# Tuning a nanobody against a YlxR domain protein

The starting design is a nanobody that sits across helices and neighboring loops of a YlxR domain-containing protein from Alphaproteobacteria.

Target sequence: MSRDDAREDTTVRRCLASGERAEKETLVRFVLAPDGRVVPDLAERLPGRGAWVSAWREAVDQVVANGLFARGFKTRALADADLGDTVERLLATRVMDTLSLARRAGEAVTGYEKCRAMLARGDAVLLHARDGSMDGLKKLAGVAGEQAIRLFDSTELGAPFGRGEAVHVALTPGGLADRIKTECSRLAGFRSLAVGGKEGR

Starting nanobody: QVQLVESGGGLVQAGGSLRLSCAASGSISSINAMGWYRQAPGKQRELVAAINKGGSKYYADSVKGRFTLSRDNAKNTVYLQMNSLKPEDTAVYYCNVIQYNPYWGQGTQVTVSS

A model of the two together, with the target as the first chain:
């Protein structure tokens, strides 16, 4: 929407849904493909005019339902009704790819005892499967000193480790852990309702 | 663990205003987003408004322009200013920390009479 945000603050954009400014990391960028379809640009690398929407499924759904992409792009824009599902899937993939990088770098572990050991060293990030037991979560969260990220099923968490399932994942502090937190913050708006979260799609 | 305290509900005439508060306490170091939901009798809980640390906001169409959400980061408190209230806004209002807390508080009742 506002091109002039770059002159005042390159990290802030205006949300098409709310009309309010926010940090880019809390928004999702969209562009028009050559055929006029609206596509997400999560890496912010696609050419063309960008439209920015708060990283909330409800905000994306609102923009689609109210035809606001056409206003943001100042031309006809074709957005699928399930665009929010597409954003959720792409964000989840980005998190899993980053987790795979962290595992290969020796910065992520799975398994209760390995996670406990890493958390005891301090400042580690804990991911806990949504379908995992709350007892295990409580024990590890007590060692971690902060809340676990609960956005993925155990099958999703297992994949980066070559396992069918994983209930606990811990990451050492660092750049990859920070990326996981940032990406999970956006993904949470597409998976999380506070009553155990919106069911994954 | 994050503990959430809602306040500010009550009975108000149509056209009136209320301000809801949601204060988070406990282990709050990783709170990225807080928001308000509401549930009327026989209805599903719906997200009314939400805000994250970076200022990204959401408002449901039914409240846009009438409700204003703000956040006081120093107090880890989110406020929902509700103006021009309608009987359709009658519900129990709940706040929650979106990504990290599966538990709901008791909520605060808002009743708008005609």
């Amino acid at each position: 929407m506002s091109r002039d945000d770059a002159r005042e603050d390159t990290t802030v954009r205006r949300c098409l849904a709310s009309g309010e400014r926010a940090e880019k990391e809390t928004l999702v960028r969209f562009v028009l493909a050559p055929d006029g379809r609206v596509v997400p640009d999560l890496a912010e690398r696609l050419p063309g005019r960008g439209a920015w929407v708060s990283a909330w499924r409800e905000a994306v759904d609102q923009v689609v339902a109210n035809g606001l992409f056409a206003r943001g792009f100042k031309t006809r824009a074709l957005a699928d009704a399930d665009l929010g599902d597409t954003v959720e899937r792409l964000l989840a993939t980005r998190v899993m790819d980053t987790l795979s990088l962290a595992r290969r770098a020796g910065e992520a572990v799975t398994g209760y005892e390995k996670c406990r050991a890493m958390l005891a060293r301090g400042d580690a990030v804990l991911l806990h499967a949504r379908d995992g037991s709350m007892d295990g979560l409580k024990k590890l969260a007590g060692v971690a000193g902060e809340q676990a990220i609960r956005l993925f099923d155990s099958t999703e968490l297992g994949a980066p480790f070559g396992r069918g399932e994983a209930v606990h994942v811990a990451l050492t502090p660092g750049g990859l852990a920070d990326r996981i937190k940032t990406e999970c913050s956006r993904l949470a708006g597409f998976r999380s309702l506070a009553v155990g979260g919106k069911e994954g799609r | 663990q994050v503990q959430l305290v809602e306040s500010g509900g009550g009975l108000v005439q149509a056209g009136g205003s209320l301000r809801l508060s949601c204060a988070a306490s406990g282990s709050i170091s990783s709170i990225n987003a807080m928001g308000w939901y509401r549930q009327a009798p026989g209805k599903q809980r719906e997200l009314v408004a939400a805000i994250n640390k970076g200022g990204s906001k959401y408002y449901a169409d039914s409240v846009k322009g009438r409700f204003t959400l703000s956040r006081d980061n120093a107090k880890n408190t989110v406020y929902l200013q509700m103006n021009s209230l309608k009987p359709e806004d009658t519900a129990v209002y709940y706040c929650n920390v979106i990504q990290y807390n599966p538990y709901w508080g008791q909520g605060t009742q808002v009743t708008v009479s005609s």

Numbering is sequential along each chain and follows no antibody scheme. All structures and effects come from computation, and none has been confirmed by experiment.

The binder's A33 (CDR1), A50 and Y58 (CDR2), and I98 (CDR3) gather around target W56. Binder K57 forms a salt bridge with target E20, while Y59 and the framework residues D61 and K64 hydrogen-bond to target Q62. In CDR3, Y100 lies against target Q147 and I149.

## Y103F

Once Y103F is introduced, the nanobody is predicted to bind neither more tightly nor more weakly. This CDR3 tyrosine only grazes target M134, and phenylalanine makes no lasting contact, so the hydroxyl appears dispensable. The starting design is retained.

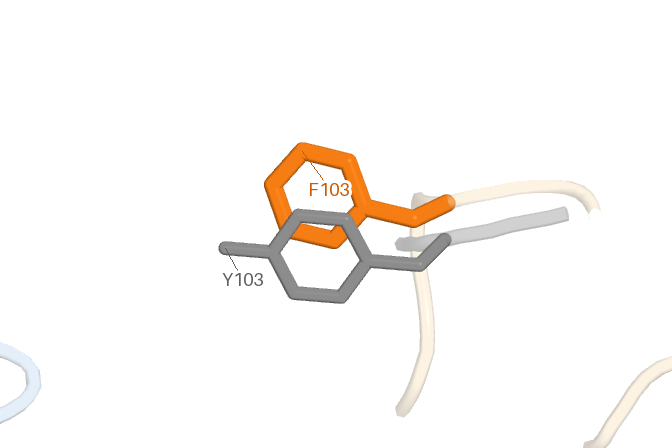
Y103F, with the old binder overlaid on the new pose, shows the old side chain in gray and the new in orange; target residues, blue in these close-ups, are too distant to appear. The close-ups each come from a single predicted structure, whose polar contacts are dashed; the discussion ignores those that don't recur across predictions.

## A50P

In the modelled complex, A50P is an affinity-neutral change. Proline rests against target W56 as alanine does, suggesting that either small nonpolar residue suits this CDR2 site. Binder N32 gains contact with target S185, but the mutation is not kept.

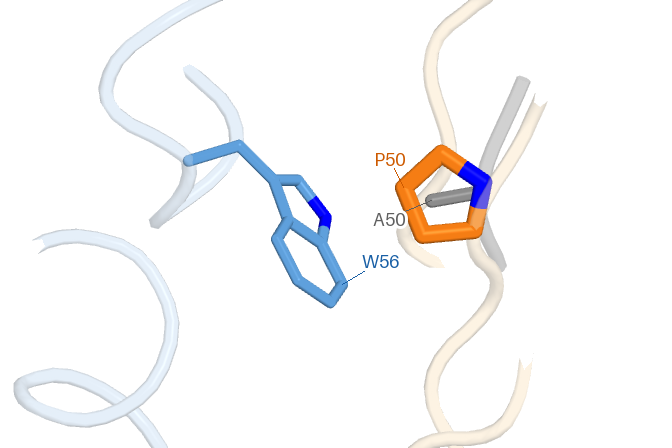
A50P is shown beside target W56.

## Y100S

Comparing Y100S with the best design so far gives a tie in predicted binding. The tyrosine's packing on target Q147 and I149 disappears, while serine lies against target R150 and hydrogen-bonds to it through the binder backbone. The new contacts may offset the lost ones. Tyrosine stays.

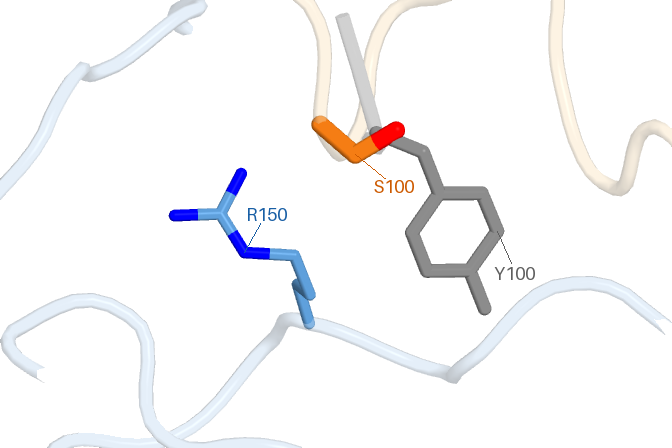
Y100S is shown with target R150, the old binder overlaid on the new pose.

## A33I

If the binder takes on A33I, its engagement with the target is expected to be enhanced. Both side chains meet target W56, but isoleucine offers the indole ring more hydrocarbon surface, which plausibly improves the fit. The pose shifts: binder N52 and S56 now pack against W56, I98 leaves it, and Y100 reaches target C184. This mutant becomes the best design so far.

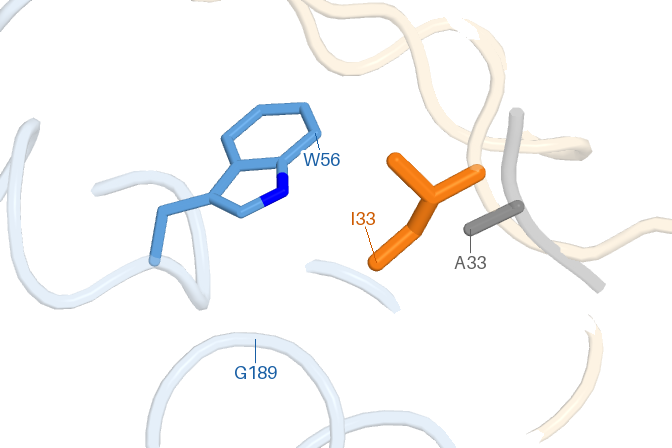
A33I is shown with target W56 and G189.

## G54L/Y100W

With G54L/Y100W, the nanobody becomes a tighter binder in the prediction. In CDR2, glycine's backbone hydrogen bond to target E23 gives way to leucine packing against target E25 and S185. Binder Y100 had contacted target I149, C184, S185 and S192, whereas tryptophan only brushes A148 and R150.

The binder also repositions, bringing its I31 onto target I149 and I33 onto target A188, while its N101 loses hold of target A148 and R150. Added nonpolar packing may explain the gain, but neither mutation can be credited alone. Both are carried forward.

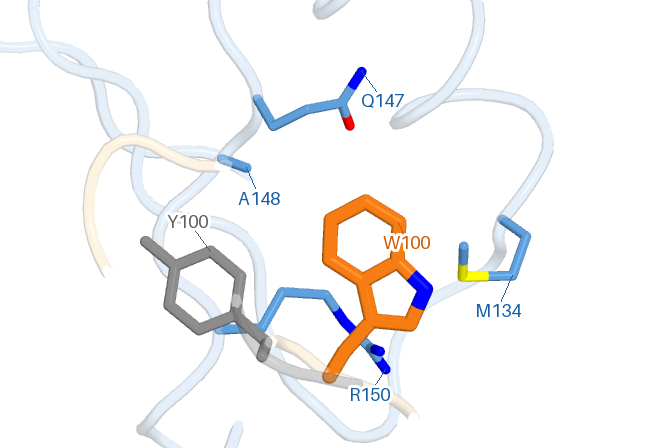
Y100W is shown with target M134, Q147, A148 and R150, the old binder overlaid on the new pose.

## I98M

I98M is predicted to be a strongly affinity-reducing change. Isoleucine at this CDR3 site packs against target S192, but the methionine mutant cannot be placed reliably, so its contacts are unknown. A longer, unbranched side chain may fit the space poorly. Isoleucine stays.

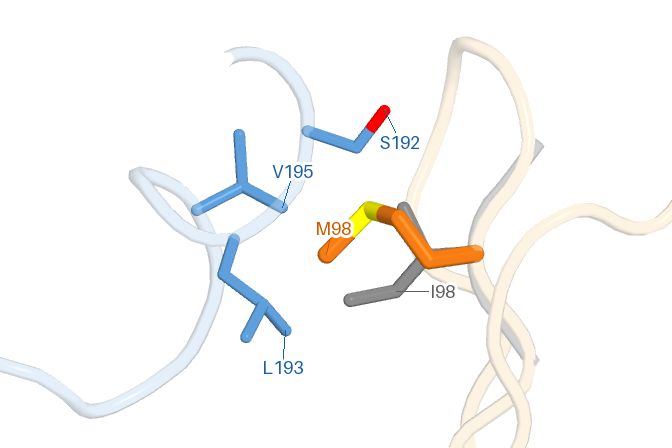
I98M is overlaid on the earlier design's pose, near target S192, L193 and V195.

## K53S

Against the best design so far, K53S has the advantage in predicted binding. The CDR2 lysine has no stable partner, and serine only lightly touches target S185. Elsewhere, binder Y59 gains a hydrogen bond to target E20. These contacts explain little, though shedding a long, unpaired charged group may help. The mutation is kept.

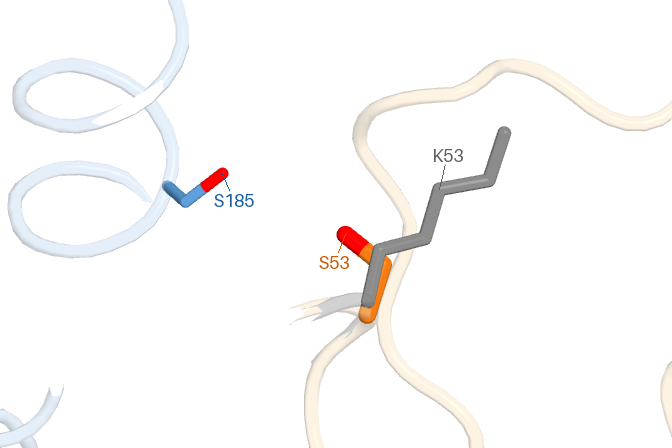
K53S is shown beside target S185.

## N32L

If the binder takes on N32L, its modelled engagement is severely impaired. The CDR1 asparagine has no persistent contact, whereas leucine presses against target I149, C184, S185 and A188. However, the pose moves, binder I31 loses target I149 and K181, and binder S56 loses its hydrogen bond to the target T26 backbone. Leucine seems to displace a useful neighbor, so new hydrophobic contacts can carry a net cost. Asparagine stays.

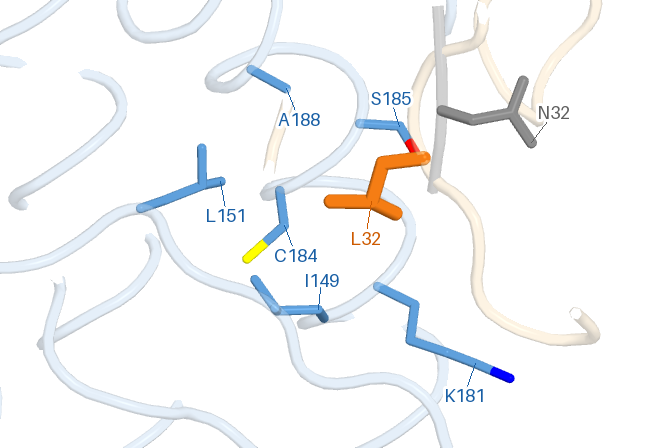
N32L is shown with target I149, K181, C184, S185 and A188.

## I33M

Once I33M is introduced, the nanobody is predicted to become a much weaker binder. Isoleucine spans target W56, A188 and L193, while methionine keeps only W56. In the altered pose, binder K57 loses its salt bridge to target E20 and its backbone hydrogen bonds to target S54 and W56. Together with A33I, this suggests that the site rewards compact, branched bulk more than length. The mutant is set aside.

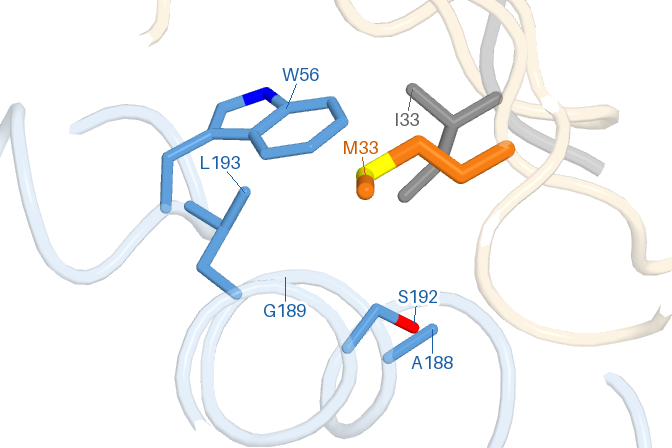
I33M is shown with target W56, A188, G189, S192 and L193.

## I33W/I98Q

For the computed complex, I33W/I98Q is a sharply affinity-reducing change. Binder I33 had packed on target W56, A188 and L193, and I98 on S192 and L193; the mutant yields no trustworthy pose. Tryptophan may crowd the site, and glutamine brings a polar amide to a largely nonpolar contact, but their effects cannot be separated. Both isoleucines stay.

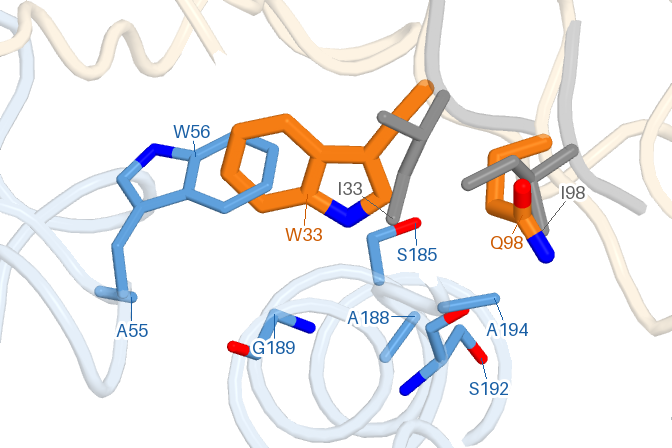
I33W/I98Q is overlaid on the earlier design's pose, near target W56, A188, G189 and S192.

## S30E/I31F

S30E/I31F and the best design so far are level in predicted binding. In CDR1, glutamate trades serine's backbone hydrogen bond to target Q147 for a salt bridge with target K181. Phenylalanine preserves isoleucine's packing on target I149 and K181 but loses C184. Gains and losses may cancel, and the pair is not kept.

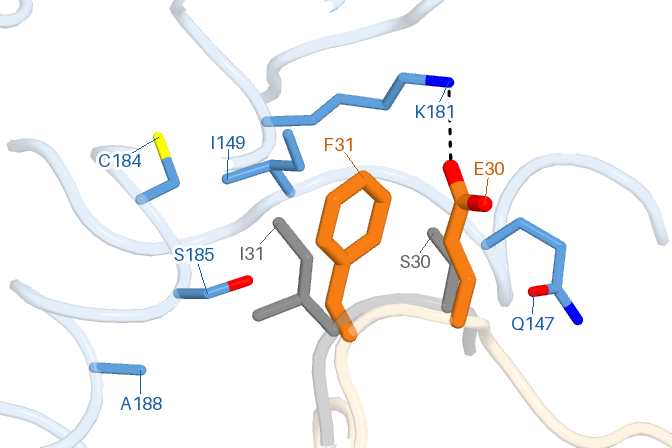
S30E/I31F is shown with target Q147, I149, K181 and C184.

## S56A/N101E

With S56A/N101E, engagement with the target is predicted to be enhanced. In CDR2, alanine gives up serine's side-chain hydrogen bonds to target T26, S54 and W56, but packs on T26 and W56 and keeps the backbone bond to W56. In CDR3, the previously unengaged position 101 now packs on target M134 and forms a salt bridge with K138. Binder S29 and S30 also gain hydrogen bonds to the target backbone at A148 and E146, respectively. Charge pairing is a plausible contributor, although neither mutation is tested alone. Both are carried forward.

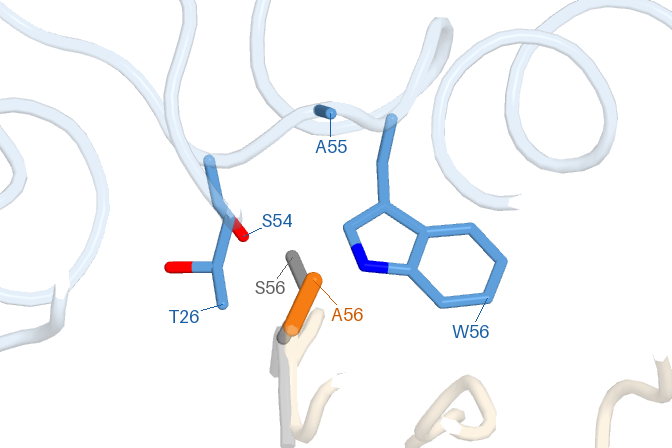
S56A is shown with target T26, S54, A55 and W56.

## I28T

Once I28T is introduced, predicted binding is essentially unchanged. Isoleucine skims target E146, and threonine skims G145 and E146. This CDR1 position seems too peripheral for polarity to matter much. Isoleucine stays.

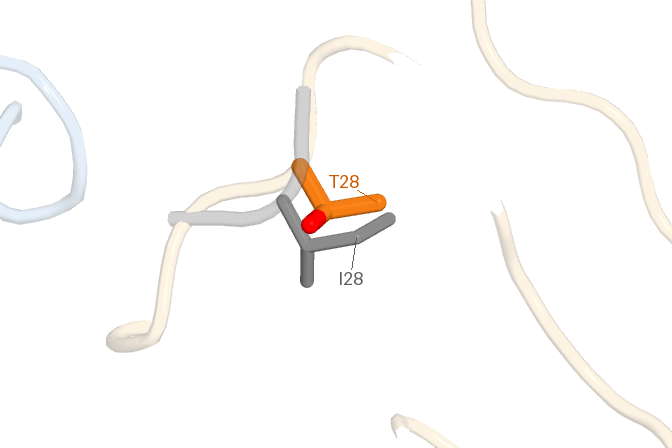
I28T is shown with no target residue near enough to draw.

## I98V

I98V is an affinity-neutral change in the modelled complex. Valine packs on target L193 where isoleucine meets S192, and binder N52 and A56 lose their packing on target W56. Unlike methionine, valine retains isoleucine's branching next to the backbone, which may be why it is tolerated. It is not carried forward.

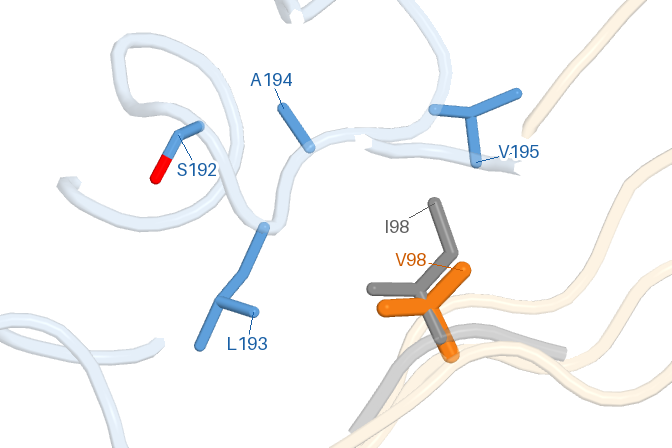
I98V is shown with target S192, L193, A194 and V195.

## N52W

Between N52W and the best design so far, predicted binding heavily favors the existing design. This CDR2 asparagine lies against target W56 and hydrogen-bonds to the target S185 backbone. With tryptophan, no dependable pose emerges, perhaps because the ring is too large for the gap between them. Asparagine stays.

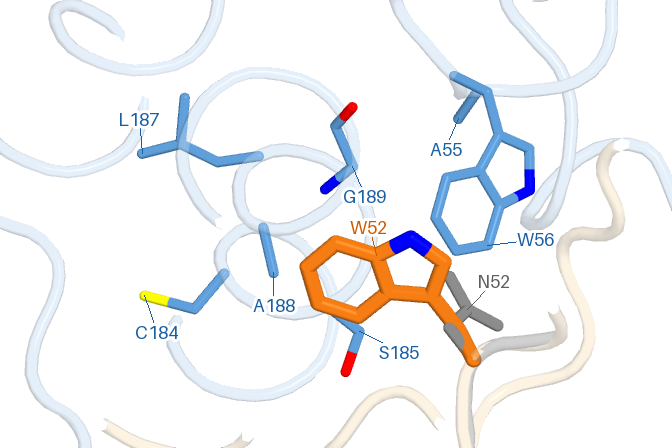
N52W is overlaid on the earlier design's pose, near target W56, C184, S185 and A188.

## The final design

The best design overall carries A33I/K53S/G54L/S56A/Y100W/N101E. It has a confidently modelled interface and is predicted to bind far better than the start. In this pose, binder S53 hydrogen-bonds to target S185, and W100 packs among target L137, A141, A148 and R150.

Final nanobody: QVQLVESGGGLVQAGGSLRLSCAASGSISSINIMGWYRQAPGKQRELVAAINSLGAKYYADSVKGRFTLSRDNAKNTVYLQMNSLKPEDTAVYYCNVIQWEPYWGQGTQVTVSS

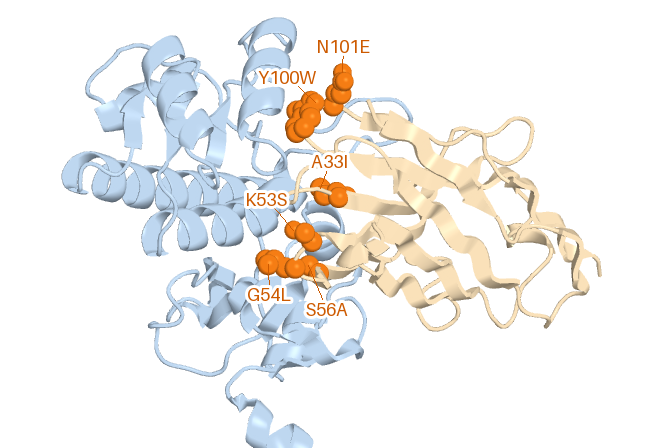
The final complex shows the target in pale blue, the binder in pale orange and the mutated side chains as orange spheres.

## What this target wants from a binder

The predictions favor a close fit around target W56 and A188, with isoleucine at binder position 33, a small nonpolar residue at 50, asparagine at 52 and the aromatic Y58 alongside. Nearby, binder position 98 accepts the branched isoleucine or valine. Binder I31 covers target I149, and the small S53 sits at target S185. The binder's L54 with W100, and A56 with E101, are favored as pairs, the latter placing a negative charge beside target K138. The polar contacts of binder K57, Y59, D61 and K64 with target E20 and Q62 are present at both start and finish, though these residues are never mutated.

The predictions disfavor methionine at binder position 33 or 98, leucine at 32, tryptophan at 52 and the I33W/I98Q combination. Changes tried at the peripheral positions 28 and 103 make little difference. Added bulk appears useful only where it leaves the surrounding contacts room to form.